# An antibody Fv on the charged face of NrdH-redoxin

The surface this Fv covers on bacterial NrdH-redoxin is a helix, the loop leading into it and a neighbouring strand, all rich in charged side chains. Every structure and binding effect here is inferred by computation, and none has been observed experimentally.

Target: MAVHATLFTTPTCGYCRQAEEYLKRLDIPVKKRDISRDPRALEECQRRSGGSAVPVIVLKGKTIVGFDKARIDRILGIG

Starting Fv: VH: DVQLVESGGGLVQPGGSRKLSCAASGFTFSDHSMHWVRQAPEKGLEWVAYIAASGRNKYYADTVKGRFTISRDNPKNTLFLQMTSLRSEDTAMYYCARDQYTEDEEYYGMDVWGAGTTVTVSS VL: DIQLTQSPASLAVSLGQRVTISCRASESVSSDGDNYLQWYQQKPGQPPKLLIYAASNLASGVPARFSGSGSGTDFSLNIHPVEEDDIAMYFCQQEFSIPWTFGGGTKLEIK

Structure prediction before any mutation:
Amino acid sequence: MAVHATLFTTPTCGYCRQAEEYLKRLDIPVKKRDISRDPRALEECQRRSGGSAVPVIVLKGKTIVGFDKARIDRILGIG
Amino acid sequence: DVQLVESGGGLVQPGGSRKLSCAASGFTFSDHSMHWVRQAPEKGLEWVAYIAASGRNKYYADTVKGRFTISRDNPKNTLFLQMTSLRSEDTAMYYCARDQYTEDEEYYGMDVWGAGTTVTVSS
Amino acid sequence: DIQLTQSPASLAVSLGQRVTISCRASESVSSDGDNYLQWYQQKPGQPPKLLIYAASNLASGVPARFSGSGSGTDFSLNIHPVEEDDIAMYFCQQEFSIPWTFGGGTKLEIK
């Protein structure tokens, strides 16, 4: 089973670092997409979340706005 | 066939305005971000402007900010560049180019180019 | 802005020889193992054509005698063996950080 996460982030985002650390502790590969330098990442972040606040996490096809640990756990079937 | 066709070039006086069009065919235009790139006679390539697939986000080279506006009409498969306050330095061949990136295909680069349209700014 | 410096500005080689064109970026154009550096070929009187994307991937229809390599700030385009059809300008381009930028170009001639 290949479960991957996409994390929309900026360089100064503290909650993004926390989200990345949590997902890595669960052995989930994280692809980071920096919305401050990459217009394509910004466009996708806006389409999925309706805004440009980070973190935004895409996990198993679902969009999570903010570092919502409880929702991550529920999506992964561990909460 | 995937194709981009620019139009709207020509001779214009300094300080004047001109609107370029780029007609796209053979692909899902609304899936792709688009670029304008220009090339002065006997010179290299200069990126001018970028527009996201949705039209929401737009970016410009510093040399054209405040004078040029990129836009798109997705139902009509058309990209535009509105140029104002034209200067002699804007004289160039103008190309529209498709970005190959889609959310389903994650590679960057301008994989389709038109043949270009020439804008000449002279008094 | 990320400046791209190409070298040489021009060169002339015999058919069948190897050509290496260099592109140096003023800042890294790589992140997480991905390279955001492209190469384009522009033959006289034609629009540019994508040759290489992500530093080393050949675009559709590009012959295997073209190859790209590099990461970070240093990239190369290699042509071997050089054929007459390769007479063109070659440009590197980065899409790591807006604004997108091109190198100044390298003119390849056959002697």
């Amino acid at each position: 089973m290949a479960v991957h996460a996409t994390l929309f982030t900026t360089p100064t985002c503290g909650y993004c670092r926390q989200a990345e650390e949590y997902l890595k502790r669960l052995d989930i590969p994280v692809k980071k997409r920096d919305i401050s330098r990459d217009p394509r990442a910004l466009e996708e972040c806006q389409r999925r979340s309706g805004g440009s606040a980070v973190p935004v996490i895409v996990l198993k096809g679902k969009t999570i706005v903010g570092f919502d640990k409880a929702r991550i756990d529920r999506i992964l079937g561990i909460g | 066939d995937v194709q981009l066709v620019e139009s709207g070039g020509g001779l214009v006086q300094p300080g004047g305005s001109r609107k370029l069009s780029c007609a796209a065919s053979g692909f899902t235009f609304s899936d792709h971000s688009m670029h304008w790139v220009r090339q002065a006679p006997e010179k290299g390539l200069e990126w001018v402007a970028y527009i996201a697939a949705s039209g929401r986000n737009k970016y410009y080279a510093d040399t054209v900010k405040g004078r040029f506006t990129i836009s798109r009409d997705n139902p009509k498969n058309t990209l535009f560049l509105q140029m104002t306050s034209l200067r002699s330095e804007d004289t160039a061949m103008y190309y529209c180019a498709r970005d190959q990136y889609t959310e389903d295909e994650e590679y960057y680069g301008m994989d389709v180019w038109g043949a270009g349209t020439t804008v000449t700014v002279s008094s | 802005d990320i400046q791209l410096t190409q070298s040489p500005a021009s060169l002339a080689v015999s058919l069948g020889q190897r050509v290496t064109i260099s592109c140096r970026a003023s800042e890294s154009v790589s992140s997480d193992g991905d390279n955001y550096l492209q190469w384009y070929q522009q033959k006289p009187g034609q629009p540019p054509k994508l040759l290489i994307y992500a530093a080393s991937n050949l675009a559709s229809g590009v012959p295997a005698r073209f190859s790209g390599s590099g990461s970070g700030t240093d990239f190369s385009l290699n042509i071997h063996p050089v054929e007459e059809d390769d007479i063109a300008m070659y440009f590197c381009q980065q899409e790591f950080s807006i604004p997108w930028t091109f190198g100044g170009g390298t003119k390849l001639e056959i002697k």

Numbering is sequential along each chain. Antibody residues are labelled HC (heavy chain) or LC (light chain), and unlabelled residues belong to the target. Each variant is built on the current lead, initially the starting Fv, and its mutations carry forward only if it takes over.

## Charged contacts along the helix and loop

I'd flag HC N57W + HC E103Y + LC E95W as probably far looser than the current lead in the prediction. HC N57 in CDR-H2 hydrogen-bonds to E43 and Q46, HC E103 in CDR-H3 pairs with R47, and LC E95 in CDR-L3 pairs with R40. The variant has no reliable pose, but bulky aromatics cannot replace those salt bridges.

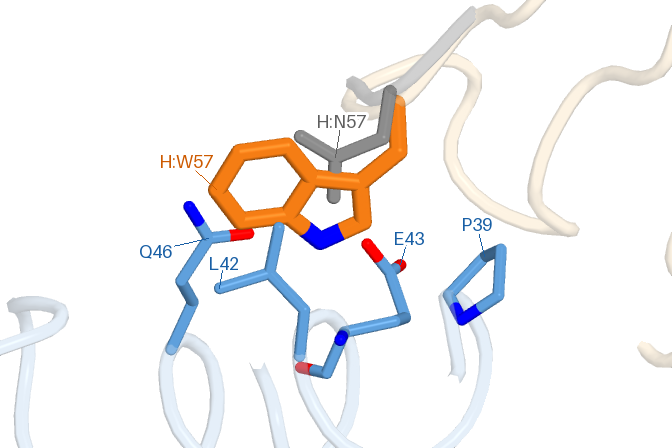
HC N57W overlaid on the lead's pose near P39, L42, E43 and Q46, with old side chains gray, new ones orange and target residues blue. In every panel, a dashed line is a polar contact in that particular model; the text goes by what most predictions agree on, which may be fewer bonds.

Following HC Y108T + LC S31G + LC F96L + LC S97P, the modelled complex is less stable. Shortening HC Y108 in CDR-H3 removes its hydrogen bond to D38 and its packing against D38 and R40. LC L96 still rests on R37 but loses the backbone hydrogen bond, while the two serines only grazed R37 anyway. A new salt bridge from HC E106 to R33 apparently cannot compensate.

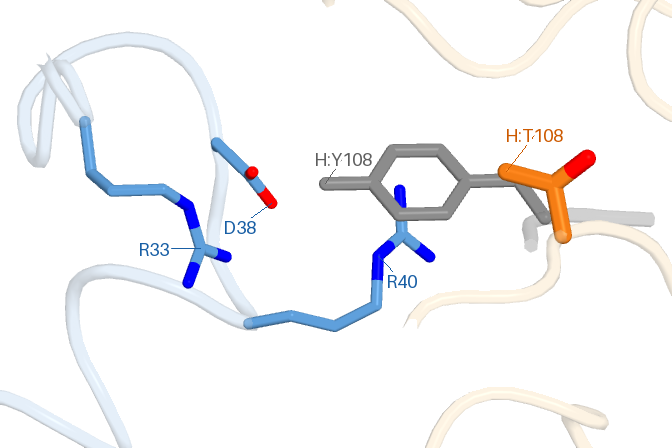
HC Y108T beside R33, D38 and R40.

The computed verdict on HC S54T + HC D99L + LC Y36Q + LC S97K is greatly reduced binding. HC S54 hydrogen-bonds to E43 and HC D99 pairs with R40, whereas LC Y36 has no consistent contact. With no dependable pose, I can only suspect the lost acid near R40 and the added lysine near R37.

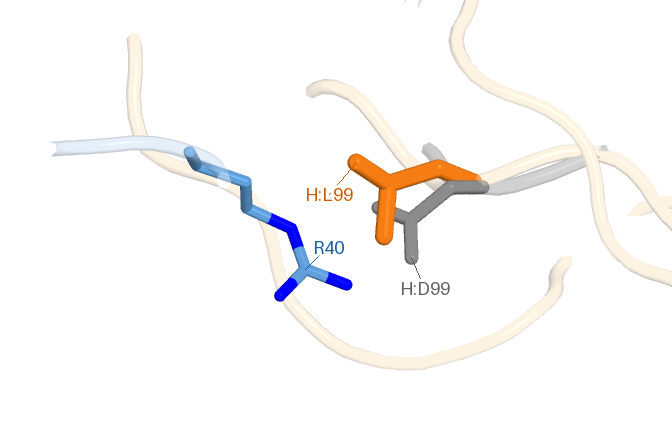
HC D99L overlaid on the lead's pose near R40.

HC D99Q + LC D32Q + LC F96K seems to hurt predicted binding badly, and the model cannot place it with confidence. The glutamines neutralize acids that pair with R40 and brush K32, respectively. Lysine also replaces the ring lying against R37, so all three changes make the Fv more positive opposite basic residues.

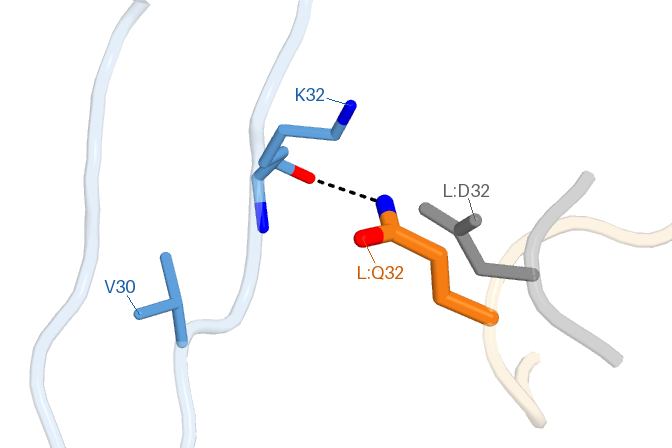
LC D32Q near V30 and K32.

## CDR-H3 and the surroundings of R40

According to the prediction, HC E105N + HC Y108T binds better and becomes the current lead. HC 105 has no lasting contact before or after, and HC T108 packs against R40 without reaching D38. HC N57 gains packing on L42 and LC E95 a backbone hydrogen bond with R40, while the links from HC D99 to R40 and HC Y101 to R33 disappear. This trade does not clearly explain the gain. HC Y108T also appeared in a weaker variant, so its company evidently matters.

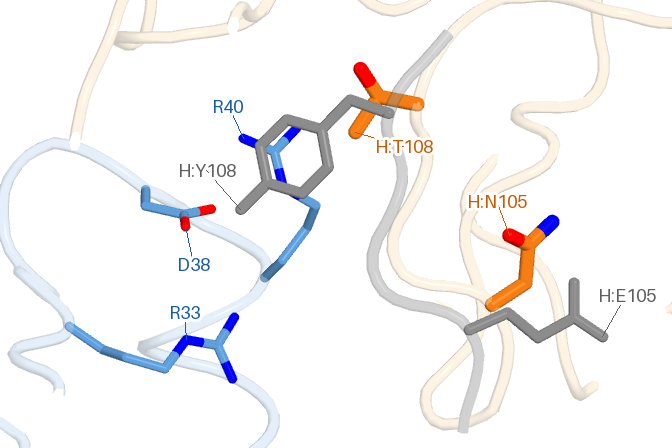
HC Y108T and HC E105N with R33, D38 and R40.

With HC A52S + HC A53T + LC S97T + LC W100Y, recognition is expected to improve, and this variant takes the lead. Both CDR-H2 alanines become hydroxyl-bearing residues that hydrogen-bond to E43, a natural fit for a carboxylate. LC 100 in CDR-L3 exchanges packing on P39 for a hydrogen bond to R40, while LC T97 eases away from R37.

The HC D99 and HC Y101 links return, although LC E95 loses its backbone bond, HC R56 a hydrogen bond to Q46 and HC E103 its packing on R47. The new polar contacts plausibly drive the gain, but no single mutation can claim it.

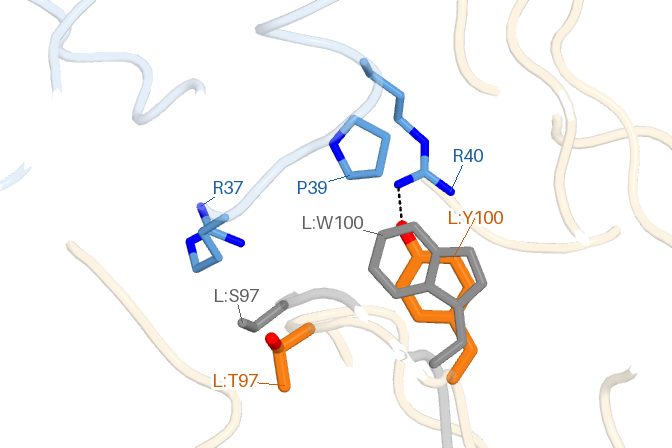
LC W100Y and LC S97T beside R37, P39 and R40.

HC Q100L + HC T108Y + LC F96Y is flagged by the model as probably tighter, and becomes the current lead. The restored HC Y108 again hydrogen-bonds to D38 and packs against D38 and R40, which is the most visible explanation. LC Y96 holds R37 as phenylalanine did, and HC 100 stays out of steady contact. HC E106 now sits near the like-charged E44, evidently a tolerable cost.

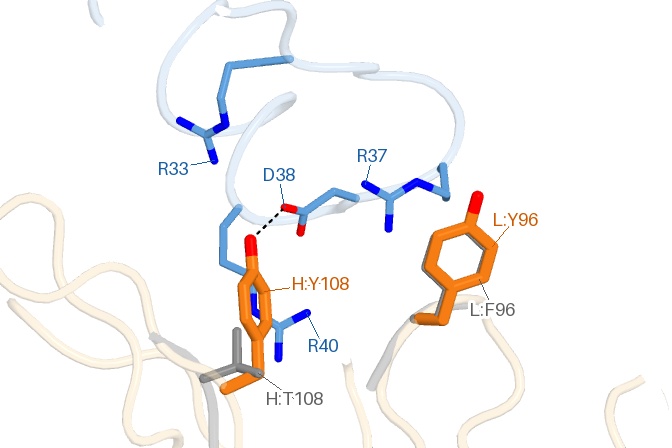
HC T108Y and LC F96Y with R33, R37, D38 and R40.

## CDR-H2 and CDR-L3 around P39 and E43

After HC N57D + HC Y59F + HC Y108F + LC Y100L, the predicted complex is much less stable, with no trustworthy pose. Aspartate puts negative charge where HC N57 bonds to E43. HC Y108 and LC Y100 lose the hydroxyls available to D38 and R40, so I suspect those changes ahead of HC Y59F, which keeps a ring for P39.

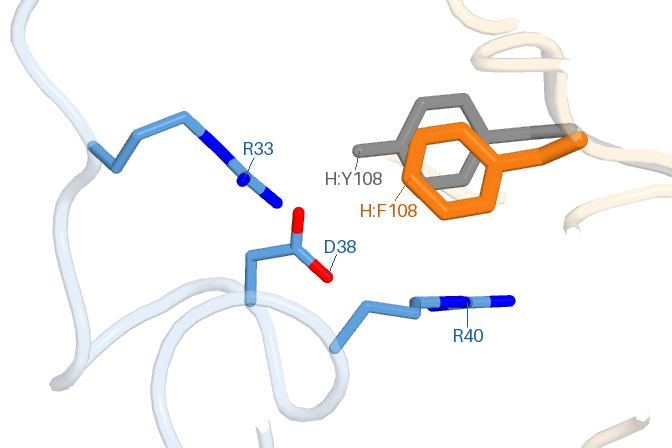
HC Y108F overlaid on the lead's pose near R33, D38 and R40.

For HC Y50P + HC S54E, the model's verdict is sharply reduced binding. The geometry is unresolved, but proline removes the ring covering P39 and R40 and may distort CDR-H2. Glutamate replaces a hydrogen-bond donor to E43 with a charge that should repel it.

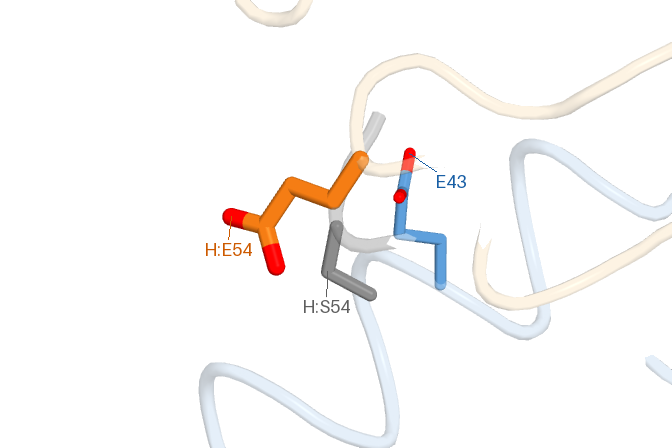
HC S54E beside E43.

HC S33A + LC I98V seems not to matter for predicted binding, so the current lead stays. HC 33 in CDR-H1 makes no steady contact either way, and valine at LC 98 packs on P39 as isoleucine does. That contact apparently tolerates a slightly smaller hydrophobe.

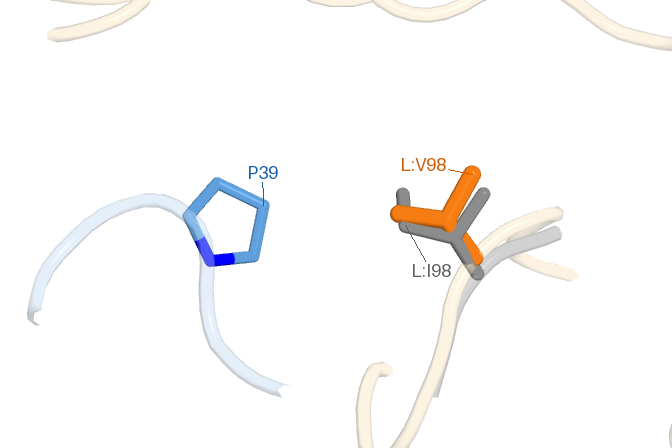
LC I98V against P39.

The prediction has HC S54N + HC M110L + LC Y100W binding far worse than the current lead. HC N54 only skims E43, and HC S52 loses its hold there too. LC W100 returns to P39 at the expense of the R40 hydrogen bond, and HC Y50 slips off R40. HC 110 remains out of contact. New bonds from HC T53 to E43 and HC Y101 to E44 seem poor compensation.

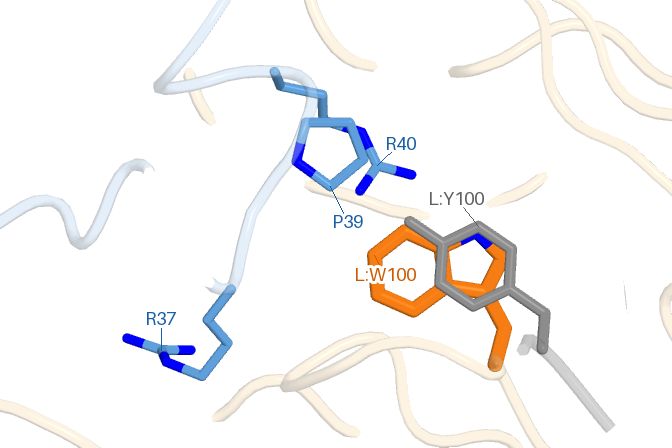
LC Y100W with R37, P39 and R40.

## The side chains facing R37 and R40

Should HC Y50G + HC Y108F + LC Y36A + LC Y100R be made, recognition is predicted to deteriorate severely. No convincing pose emerges. Glycine strips away packing on P39 and R40, phenylalanine cannot hydrogen-bond to D38, and alanine removes a ring that grazes R37. Arginine at LC 100 probably repels R40 as well.

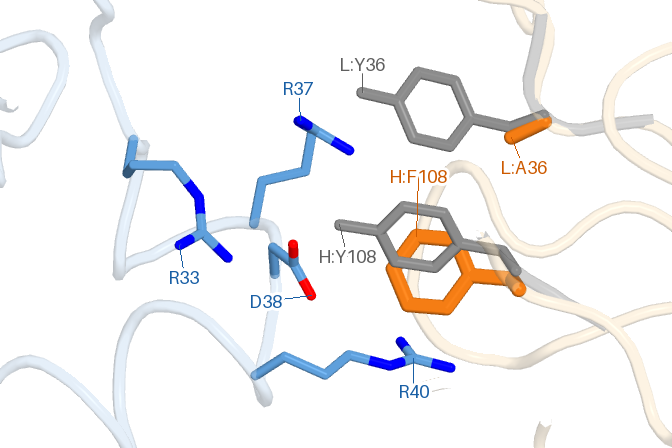
HC Y108F and LC Y36A overlaid on the lead's pose near R33, R37, D38 and R40.

I'd mark LC Y96K + LC Y100E as probably much looser, going by the model. LC E100 does form a salt bridge with R40, but LC K96 gives up the packing and backbone bond at R37, keeping only glancing contact with R37 and D38. Across the interface, HC S52 and HC S54 lose their hydrogen bonds to E43, though HC T53 moves closer. An attractive charge pair can evidently accompany a poorer overall fit.

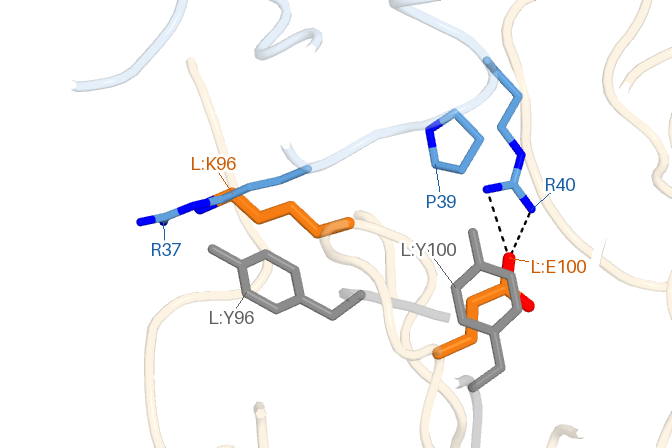
LC Y100E and LC Y96K beside R37, P39 and R40.

## Both flanks of the helix

Following HC R56N + LC Y100L, the computed complex is far less stable and has no well-defined pose. HC R56 in CDR-H2 pairs with E43 and lies against Q46, and asparagine has neither its charge nor its reach. Leucine at LC 100 cannot keep the hydrogen bond to R40, so either mutation could be responsible.

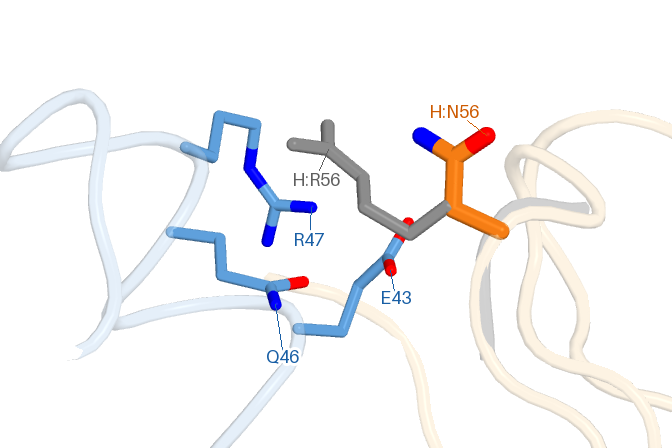
HC R56N near E43, Q46 and R47.

The predicted verdict on HC Y50F + HC S52Y + HC E103W is heavily reduced binding. Without a credible pose, the cause is a guess. Phenylalanine keeps the ring facing P39 and R40, but tyrosine may crowd E43 where serine fitted. Tryptophan removes the repulsion between HC E103 and E44, along with the salt bridge to R47.

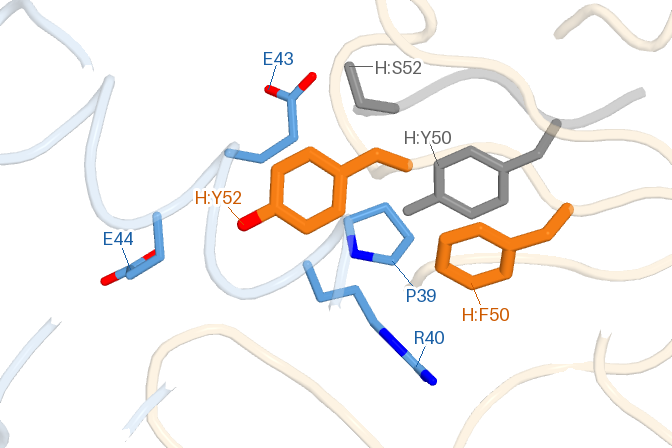
HC S52Y and HC Y50F with P39, R40, E43 and E44.

HC Y59G + HC D99S + HC Y108F + LC T97R appears to hurt modelled binding greatly, leaving the pose uncertain. The HC changes remove a ring on P39, an acid paired with R40 and the hydroxyl bonded to D38. The LC change adds positive charge beside R37, probably compounding the damage.

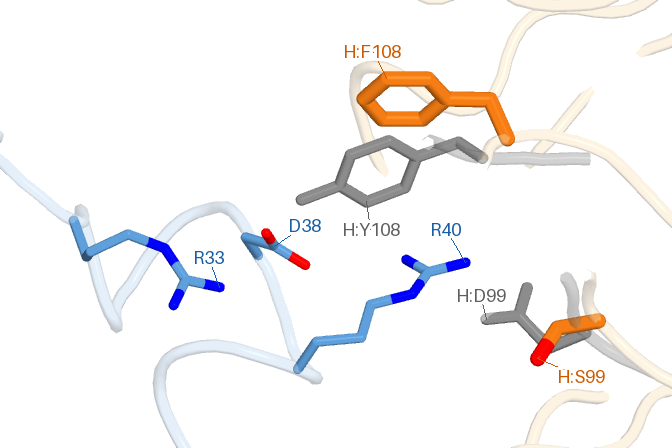
HC Y108F and HC D99S overlaid on the lead's pose near R33, D38 and R40.

According to the model, HC T53P + LC Y96F + LC Y100F binds much worse than the current lead. Proline touches E43 but cannot donate threonine's hydrogen bond. LC F100 settles on P39 instead of bonding to R40, and HC Y108 stops packing on D38, outweighing, it seems, new bonds from HC Y101 and LC E95. LC F96 keeps its R37 contacts, which points toward the other two mutations.

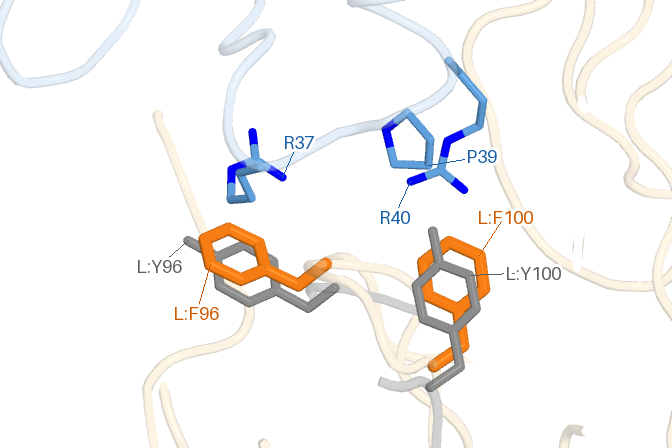
LC Y100F and LC Y96F beside R37, P39 and R40.

With HC R56S + HC E106D + LC Y100L, recognition is expected to deteriorate sharply, and no firm pose is found. Serine gives up the salt bridge to E43, and leucine the hydrogen bond to R40. HC E106 in CDR-H3 pairs with K31, which the shorter aspartate may struggle to reach.

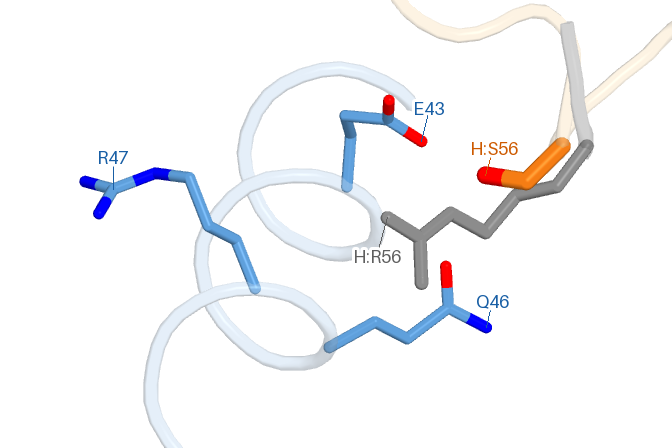
HC R56S overlaid on the lead's pose near E43, Q46 and R47.

## The whole interface

The best design carries HC A52S + HC A53T + HC Q100L + HC E105N + LC F96Y + LC S97T + LC W100Y. It has a confidently modelled interface and is predicted to bind far better than the starting Fv.

Final Fv: VH: DVQLVESGGGLVQPGGSRKLSCAASGFTFSDHSMHWVRQAPEKGLEWVAYISTSGRNKYYADTVKGRFTISRDNPKNTLFLQMTSLRSEDTAMYYCARDLYTEDNEYYGMDVWGAGTTVTVSS VL: DIQLTQSPASLAVSLGQRVTISCRASESVSSDGDNYLQWYQQKPGQPPKLLIYAASNLASGVPARFSGSGSGTDFSLNIHPVEEDDIAMYFCQQEYTIPYTFGGGTKLEIK

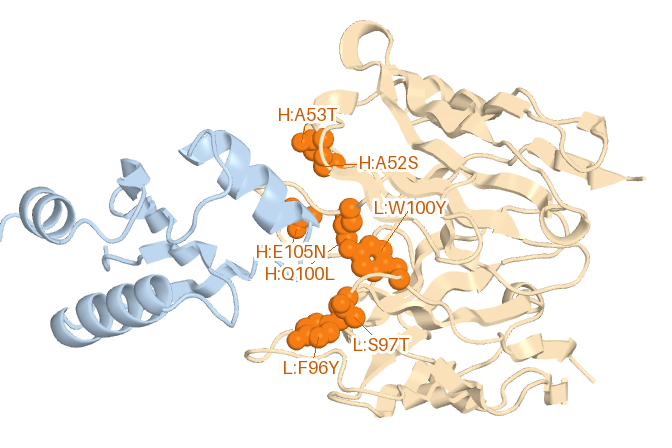
The whole final complex, with the target pale blue, the Fv pale orange and side chains that differ from the start as orange spheres.

The predictions favor surrounding E43 with hydrogen-bond donors: small hydroxyl residues at HC 52, 53 and 54, asparagine at HC 57 and arginine at HC 56. Around R40 they favor acids at HC 99 and LC 95, plus tyrosines at LC 100 and HC 108, the latter also reaching D38. P39 suits rings at HC 50 and 59 and either isoleucine or valine at LC 98, while R37 suits an aromatic at LC 96. At the rim, HC Y101, HC E103 and HC E106 engage R33, R47 and K31.

The models disfavor positive charge facing R37 or R40, acids or added bulk beside E43, and removing the hydroxyl at LC 100. Since every variant combines mutations, these preferences are better supported as a pattern than at any single position.